Biochemist: The target is the UPF0122 protein GXX47_01310, from Bacillota.

Target sequence: MIDQTVHMGLLFDFYGQLLTEKQRLFFSLYHQDDLSLGEIAEQYGVTRQAVYDIIQRSQKTLINFEEKLGLIKRHIRQREQLERLQKKLKELADELAQTAASMPWQKQLAEAQALLAELIEEF

Starting minibinder: MTLDEIIELMRRSPEFARFFYDLLREVEERVRELDEDGDGEDAEDYREELRILRALLERYAEAAAQ

Here is the predicted structure of the unmutated complex.
Amino acid sequence: MIDQTVHMGLLFDFYGQLLTEKQRLFFSLYHQDDLSLGEIAEQYGVTRQAVYDIIQRSQKTLINFEEKLGLIKRHIRQREQLERLQKKLKELADELAQTAASMPWQKQLAEAQALLAELIEEF
Amino acid sequence: MTLDEIIELMRRSPEFARFFYDLLREVEERVRELDEDGDGEDAEDYREELRILRALLERYAEAAAQ
């Protein structure tokens, strides 16, 4: 199960550009920088209730985007598929290494594994 | 995700684009309700959301016309 803080980070990464500038600012201060509602309110000259309302609105907006669009769910599923492919390539490489030490394809397989590892890291 | 990436997804999926038009209508109605109730200050954040959605959809409509 994904931690609550990580989920809010993913929502912001995917949909944050659709929030207003104030929503992005208060959301990031609260969820990423761990400022309290009171600290944000004091810093920006607004009430704690106003800060809470903006953050709550932002959270609901981001959740609604994912509920309707499913981009994070698709991203997670695609990453899992890449990781499964990586596991299968490793199993194949291990099996073939046991049968022949000088097969010409071993270098190409290692290169494919390196490219896939790079893709997963960037993903 | 960039706004250009969002516009590209809207171009490839009418379902994705329809979601943003539905959202625009929802925010427009919310602003109208707050203005009628005399809560104009409370509507300011929604008006900013409305500006963003209108700009997004305007860019989408321009891209679709070409």

Structural biologist: Every structure and change in binding here is computed rather than measured.

Biochemist: Does I6H/I52V improve the binder's predicted binding, or is it a liability?

Structural biologist: It improves it greatly, and this mutant becomes the parent sequence. In the binder's first helix, I6 lies against the target's L18. Histidine keeps that contact, adds Y15 and hydrogen-bonds to the F14 backbone, so a ring with a polar edge seems to suit the site. In the third helix, V52 meets the target's T20 as isoleucine does. Arriving together, neither swap can take sole credit.

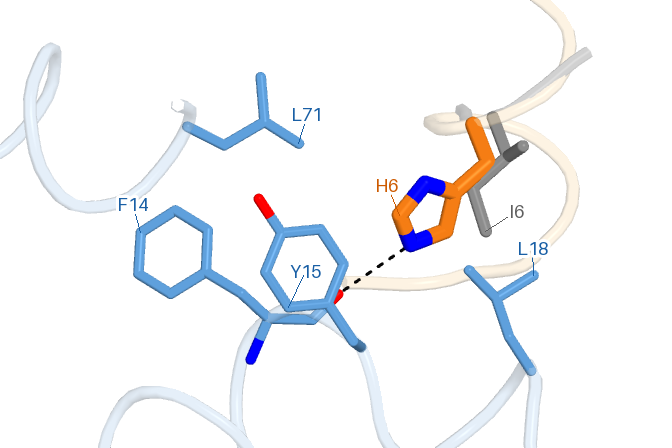
I6H beside the target's F14, Y15, L18 and L71, with the old side chain gray, the new one orange and target residues blue. The close-ups each come from a single predicted structure, whose polar contacts are dashed; only those that persist from model to model count as bonds in the text.

Biochemist: How does F19V/E48N compare with the parent sequence in predicted affinity?

Structural biologist: It falls far short. F19, in the binder's second helix, rests on the target's F65, K68 and L69, and the smaller valine loses F65. N48 only grazes the target's T20, which E48 lies against, and the binder's D45 loses its salt bridge to K22. Either swap could be responsible.

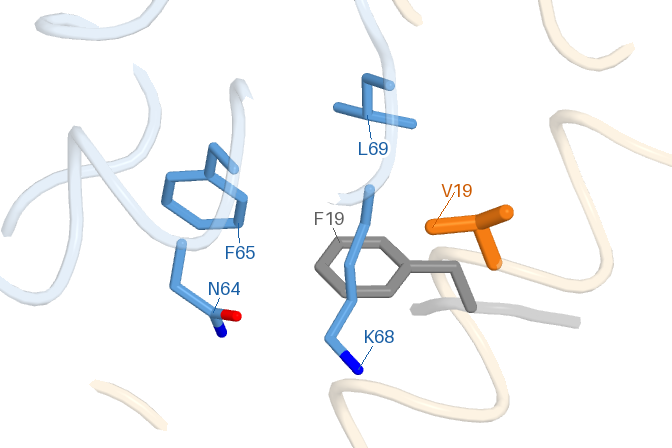
F19V with the target's N64, F65, K68 and L69.

Biochemist: Is modelled binding impaired by L3M/H6F?

Structural biologist: Yes, impaired. Phenylalanine has no polar ring atoms to hydrogen-bond with the target's F14 backbone, and it makes no lasting contact at all. M3, in the first helix, only brushes the target's Q17, where leucine packs. Losing the histidine is a plausible cause, though the pair doesn't isolate it.

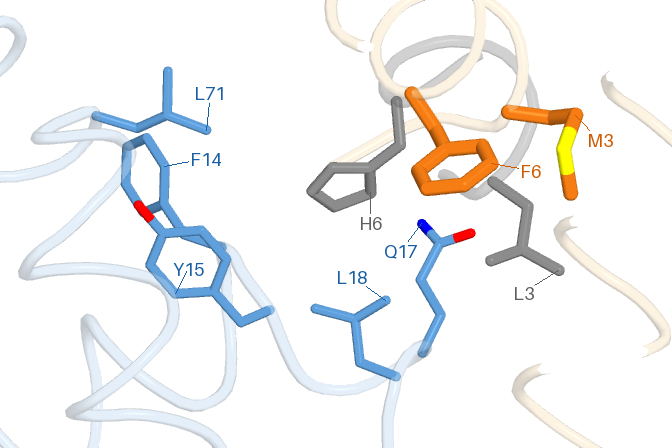
H6F and L3M near the target's F14, Y15, Q17, L18 and L71.

Biochemist: Would F19I/F20N be preferred over the parent sequence?

Structural biologist: No, the parent is predicted to bind better. I19 retains only the target's L69. Its neighbor F20 covers the target's L18, F65 and L69, whereas the small, polar asparagine loses hold of that greasy patch. Stripping away both rings probably leaves it poorly covered.

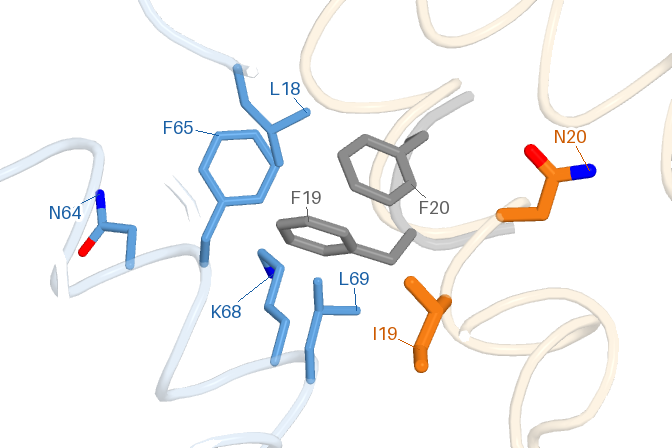
F19I and F20N facing the target's L18, N64, F65, K68 and L69.

Biochemist: Is M1H/Y46Q expected to enhance or reduce affinity?

Structural biologist: To reduce it sharply, with the binder sitting differently. At the binder's tip, M1 nestles against the target's F14 and L71 and forms a backbone hydrogen bond with D13. In the third helix, Y46 leans on the target's R57. Neither replacement keeps a steady contact, so anchors in separate regions disappear together.

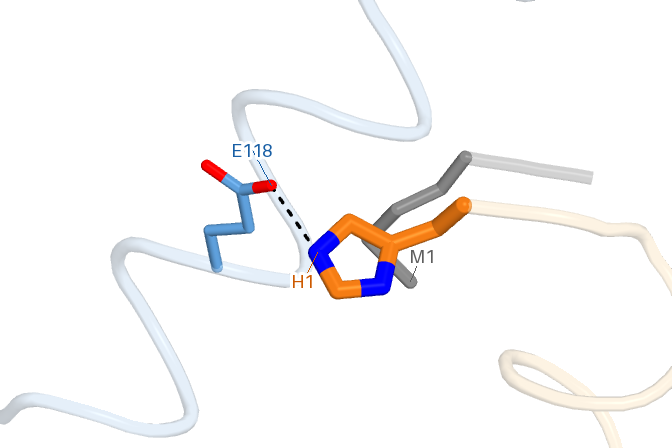
M1H near the target's E118, with the old binder laid onto the new pose.

Biochemist: Does L3F/R11K help or hurt in the predictions?

Structural biologist: Neither; it's about neutral, and the parent sequence stays. F3 contacts the target's L18 in place of Q17, suggesting room for a larger hydrophobic group. Position 11, also in the first helix, has no persistent target contact as arginine or lysine.

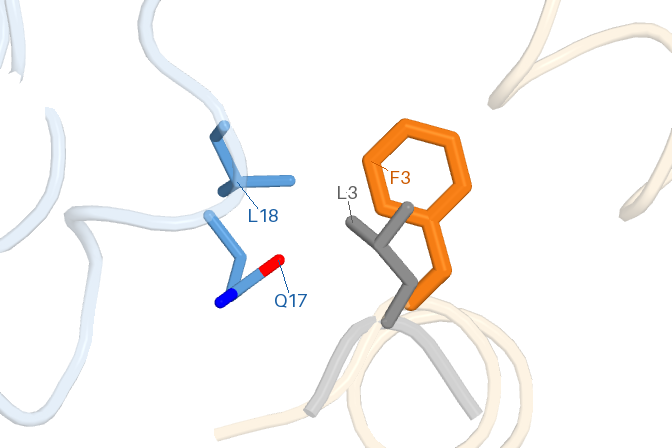
L3F beside the target's Q17 and L18.

Biochemist: Where does L23R/Y46E stand against the parent sequence?

Structural biologist: Its computed affinity falls short. R23, in the second helix, still meets the target's F65, but brings a charge to a nonpolar surface. E46 replaces tyrosine's packing with a salt bridge to the target's R57, while the binder's E49 loses its hydrogen bond to Q23. Perhaps the neighboring glutamates compete for that arginine.

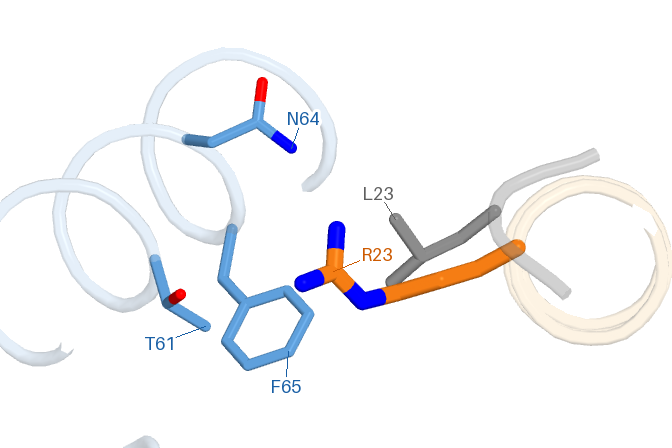
L23R with the target's T61, N64 and F65.

Biochemist: Does F19W/Y46W impair predicted binding?

Structural biologist: Yes, severely. W19 reaches the target's N64, F65 and K68 but gives up L69, and the binder's F20 loses L18 and L69. W46 lies against the target's R57 as tyrosine does. The extra bulk at 19 may lever its neighbor away, so being aromatic seems insufficient.

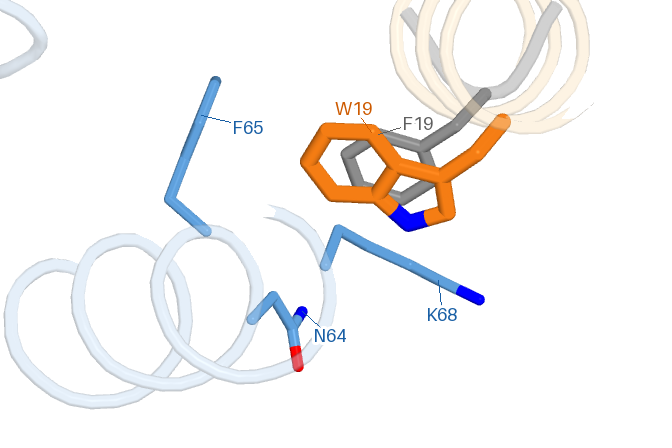
F19W near the target's N64, F65 and K68, with the old binder laid onto the new pose.

Biochemist: Would L3V/E49I engage the target better than the parent sequence?

Structural biologist: No, it is predicted to be far worse, and no reliable bound arrangement emerges. Valine shortens the side chain facing the target's Q17. E49, in the third helix, touches the target's T20, hydrogen-bonds to Q23 and pairs with R57. Isoleucine can form neither polar bond, which may be the larger cost.

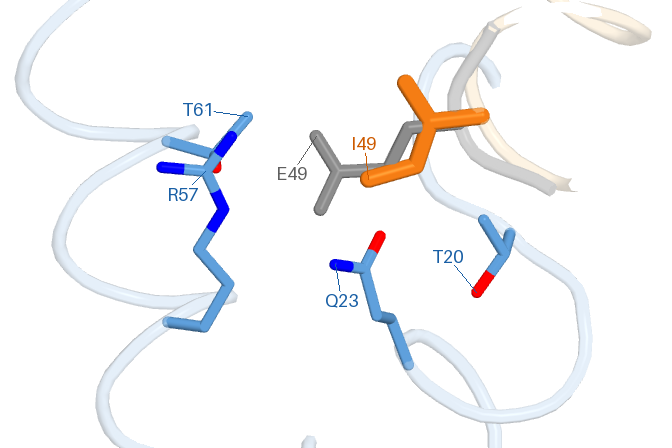
E49I laid onto the earlier pose, by the target's T20, Q23, R57 and T61.

Biochemist: Is L3M/D42K expected to raise or lower affinity?

Structural biologist: To raise it, and this mutant becomes the parent sequence. The flexible M3 now spans the target's Q17 and L18, where leucine reaches only Q17. In the third helix, D42 has no stable partner, and K42 just skims the target's D53, though the charge reversal may suit that acidic neighbor. L3M also appears in the weaker H6F mutant, so its value may depend on context.

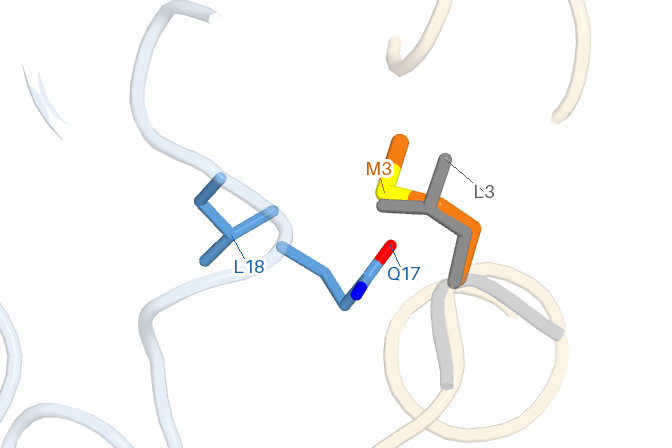
L3M alongside the target's Q17 and L18.

Biochemist: Is F16Y/L56D an improvement or a liability?

Structural biologist: A predicted liability, and the binder shifts. Y16, in the second helix, keeps phenylalanine's contact with the target's L69. L56, in the third, rests on the target's L18; aspartate gives that up and sits near the target's E21. Lost packing and repulsion between like charges are the likeliest explanations.

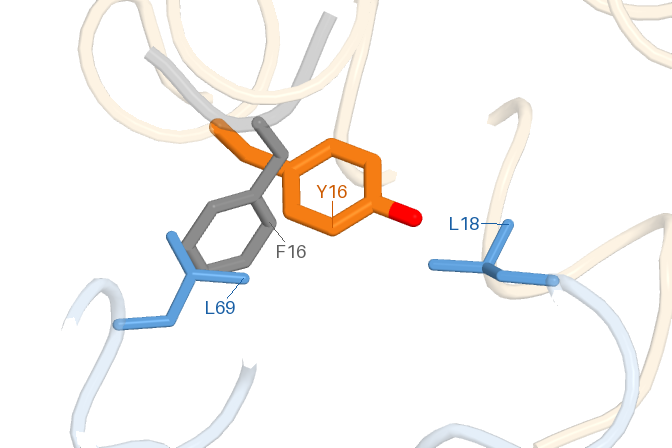
F16Y near the target's L18 and L69, with the old binder laid onto the new pose.

Biochemist: How does L23M/E49M measure up to the parent sequence?

Structural biologist: Its predicted affinity is far lower, and its placement is uncertain. Methionine at 23 is a mild change opposite the target's F65. At 49 it offers length but no carboxylate for the target's Q23 and R57, so I suspect that swap more.

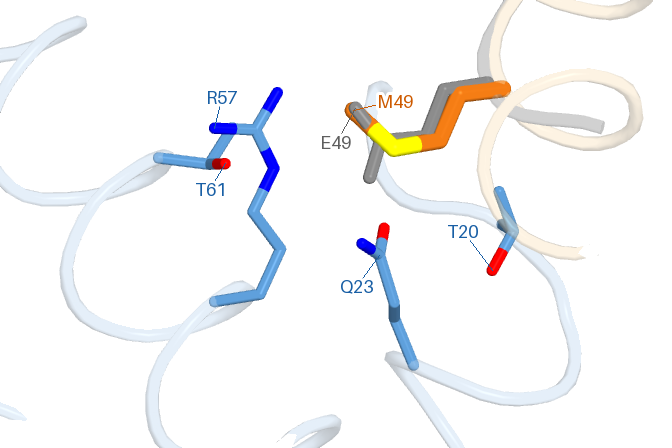
E49M laid onto the earlier pose, by the target's T20, Q23, R57 and T61.

Biochemist: Is binding expected to suffer with L9E/E48A?

Structural biologist: Yes, badly, and no dependable complex is predicted. L9, in the first helix, sits against the target's L71, an unwelcoming partner for a charged glutamate. Alanine removes most of the side chain that meets the target's T20. Either loss could matter.

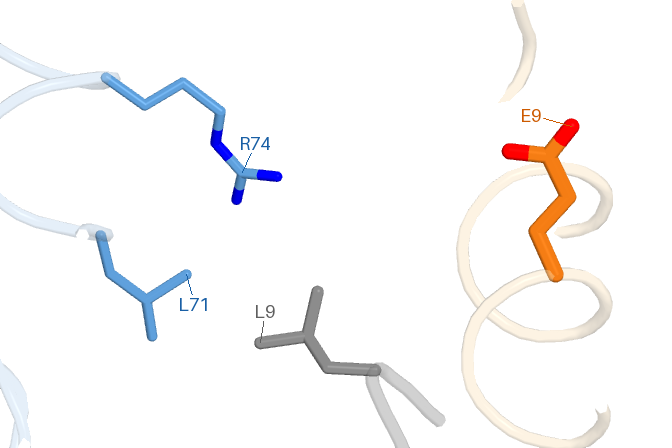
L9E laid onto the earlier pose, near the target's L71 and R74.

Biochemist: Would M1G/E49R be preferred to the parent sequence?

Structural biologist: No, the parent is predicted to bind far better, and the mutant's position is unresolved. Glycine has no side chain to offer the target's F14 and L71. Arginine at 49 would put a positive charge by the target's R57, presumably turning attraction into repulsion.

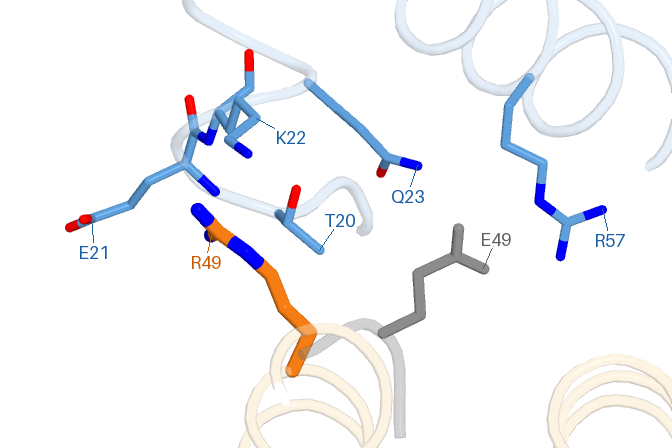
E49R laid onto the earlier pose, near the target's T20, E21, K22, Q23 and R57.

Biochemist: Should E49D/V52I enhance or reduce affinity?

Structural biologist: It is expected to reduce it greatly, again without a trustworthy bound structure. Aspartate keeps the charge but may be too short to bridge the target's Q23 and R57. V52 touches the target's L18 and T20, and the larger isoleucine is the starting residue, already compatible with a modelled complex. That points toward position 49 without proving it.

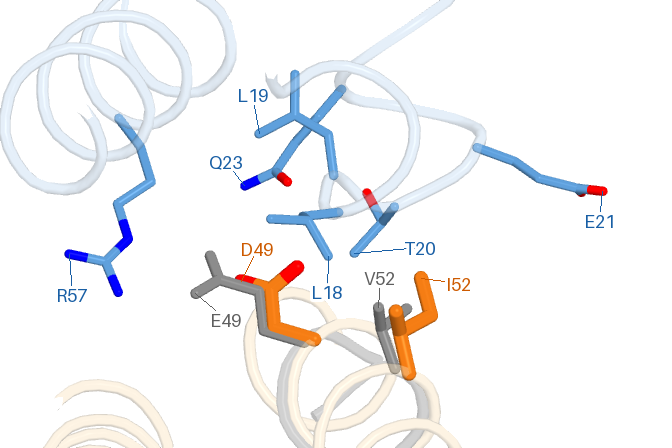
E49D and V52I laid onto the earlier pose, by the target's L18, T20, Q23 and R57.

Biochemist: Does F19H/L56Q improve modelled binding, or is it a liability?

Structural biologist: It's a large liability. H19 keeps the target's K68 and L69 but loses N64 and F65, and the binder's F20 also slips off F65. Q56 still meets the target's L18. Both swaps make a hydrophobic contact more polar, which probably suits this surface poorly.

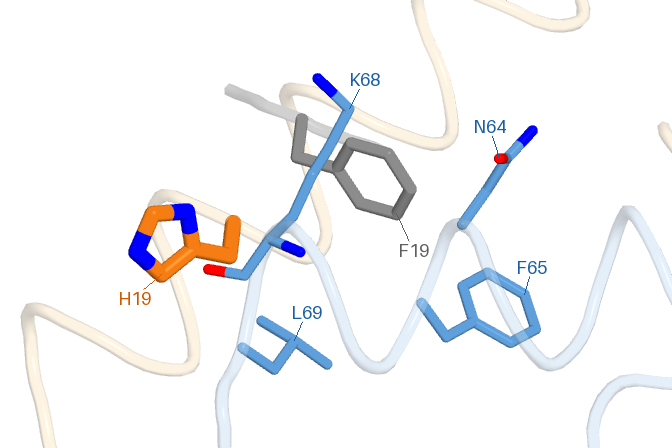
F19H with the target's N64, F65, K68 and L69.

Biochemist: Which design comes out best overall?

Structural biologist: The one carrying L3M/I6H/D42K/I52V. It is predicted to bind far better than the starting design, with a confidently modelled interface.

Final sequence: MTMDEHIELMRRSPEFARFFYDLLREVEERVRELDEDGDGEKAEDYREELRVLRALLERYAEAAAQ

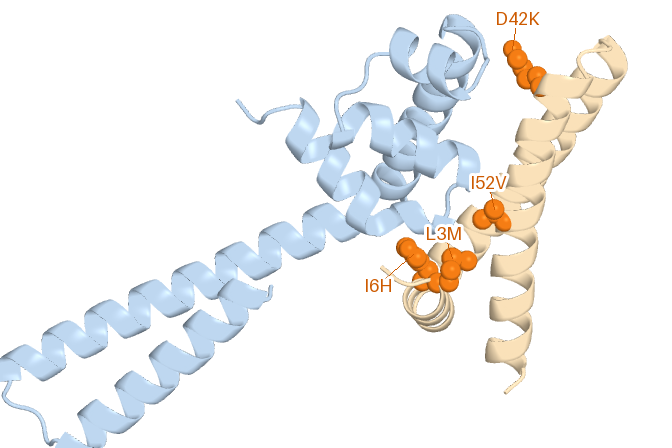
The final complex, with the target pale blue, the binder pale orange and side chains that differ from the start as orange spheres.

Biochemist: What does this target want from a binder?

Structural biologist: The predictions favor hydrophobic cover for the target's F14, L18, F65, L69 and L71, supplied by the binder's M1, M3, L9, F16, F19, F20, L23, V52 and L56. Phenylalanine looks best at 19, where smaller, bulkier and more polar replacements all appear in weaker mutants. Position 3 is more forgiving of large nonpolar side chains.

They also favor well-placed polar groups: the binder's H6 at the target's F14 backbone, D45 at K22 and especially E49 between Q23 and R57. Beside these, the binder's Y46 and E48 rest on the target's R57 and T20, and lysine at 42 may help near D53.

Avoid shortening, neutralizing or reversing the charge of E49, trimming M1, or adding charge at 9, 23 or 56. Because every mutant pairs two swaps, these preferences for individual positions remain inferences.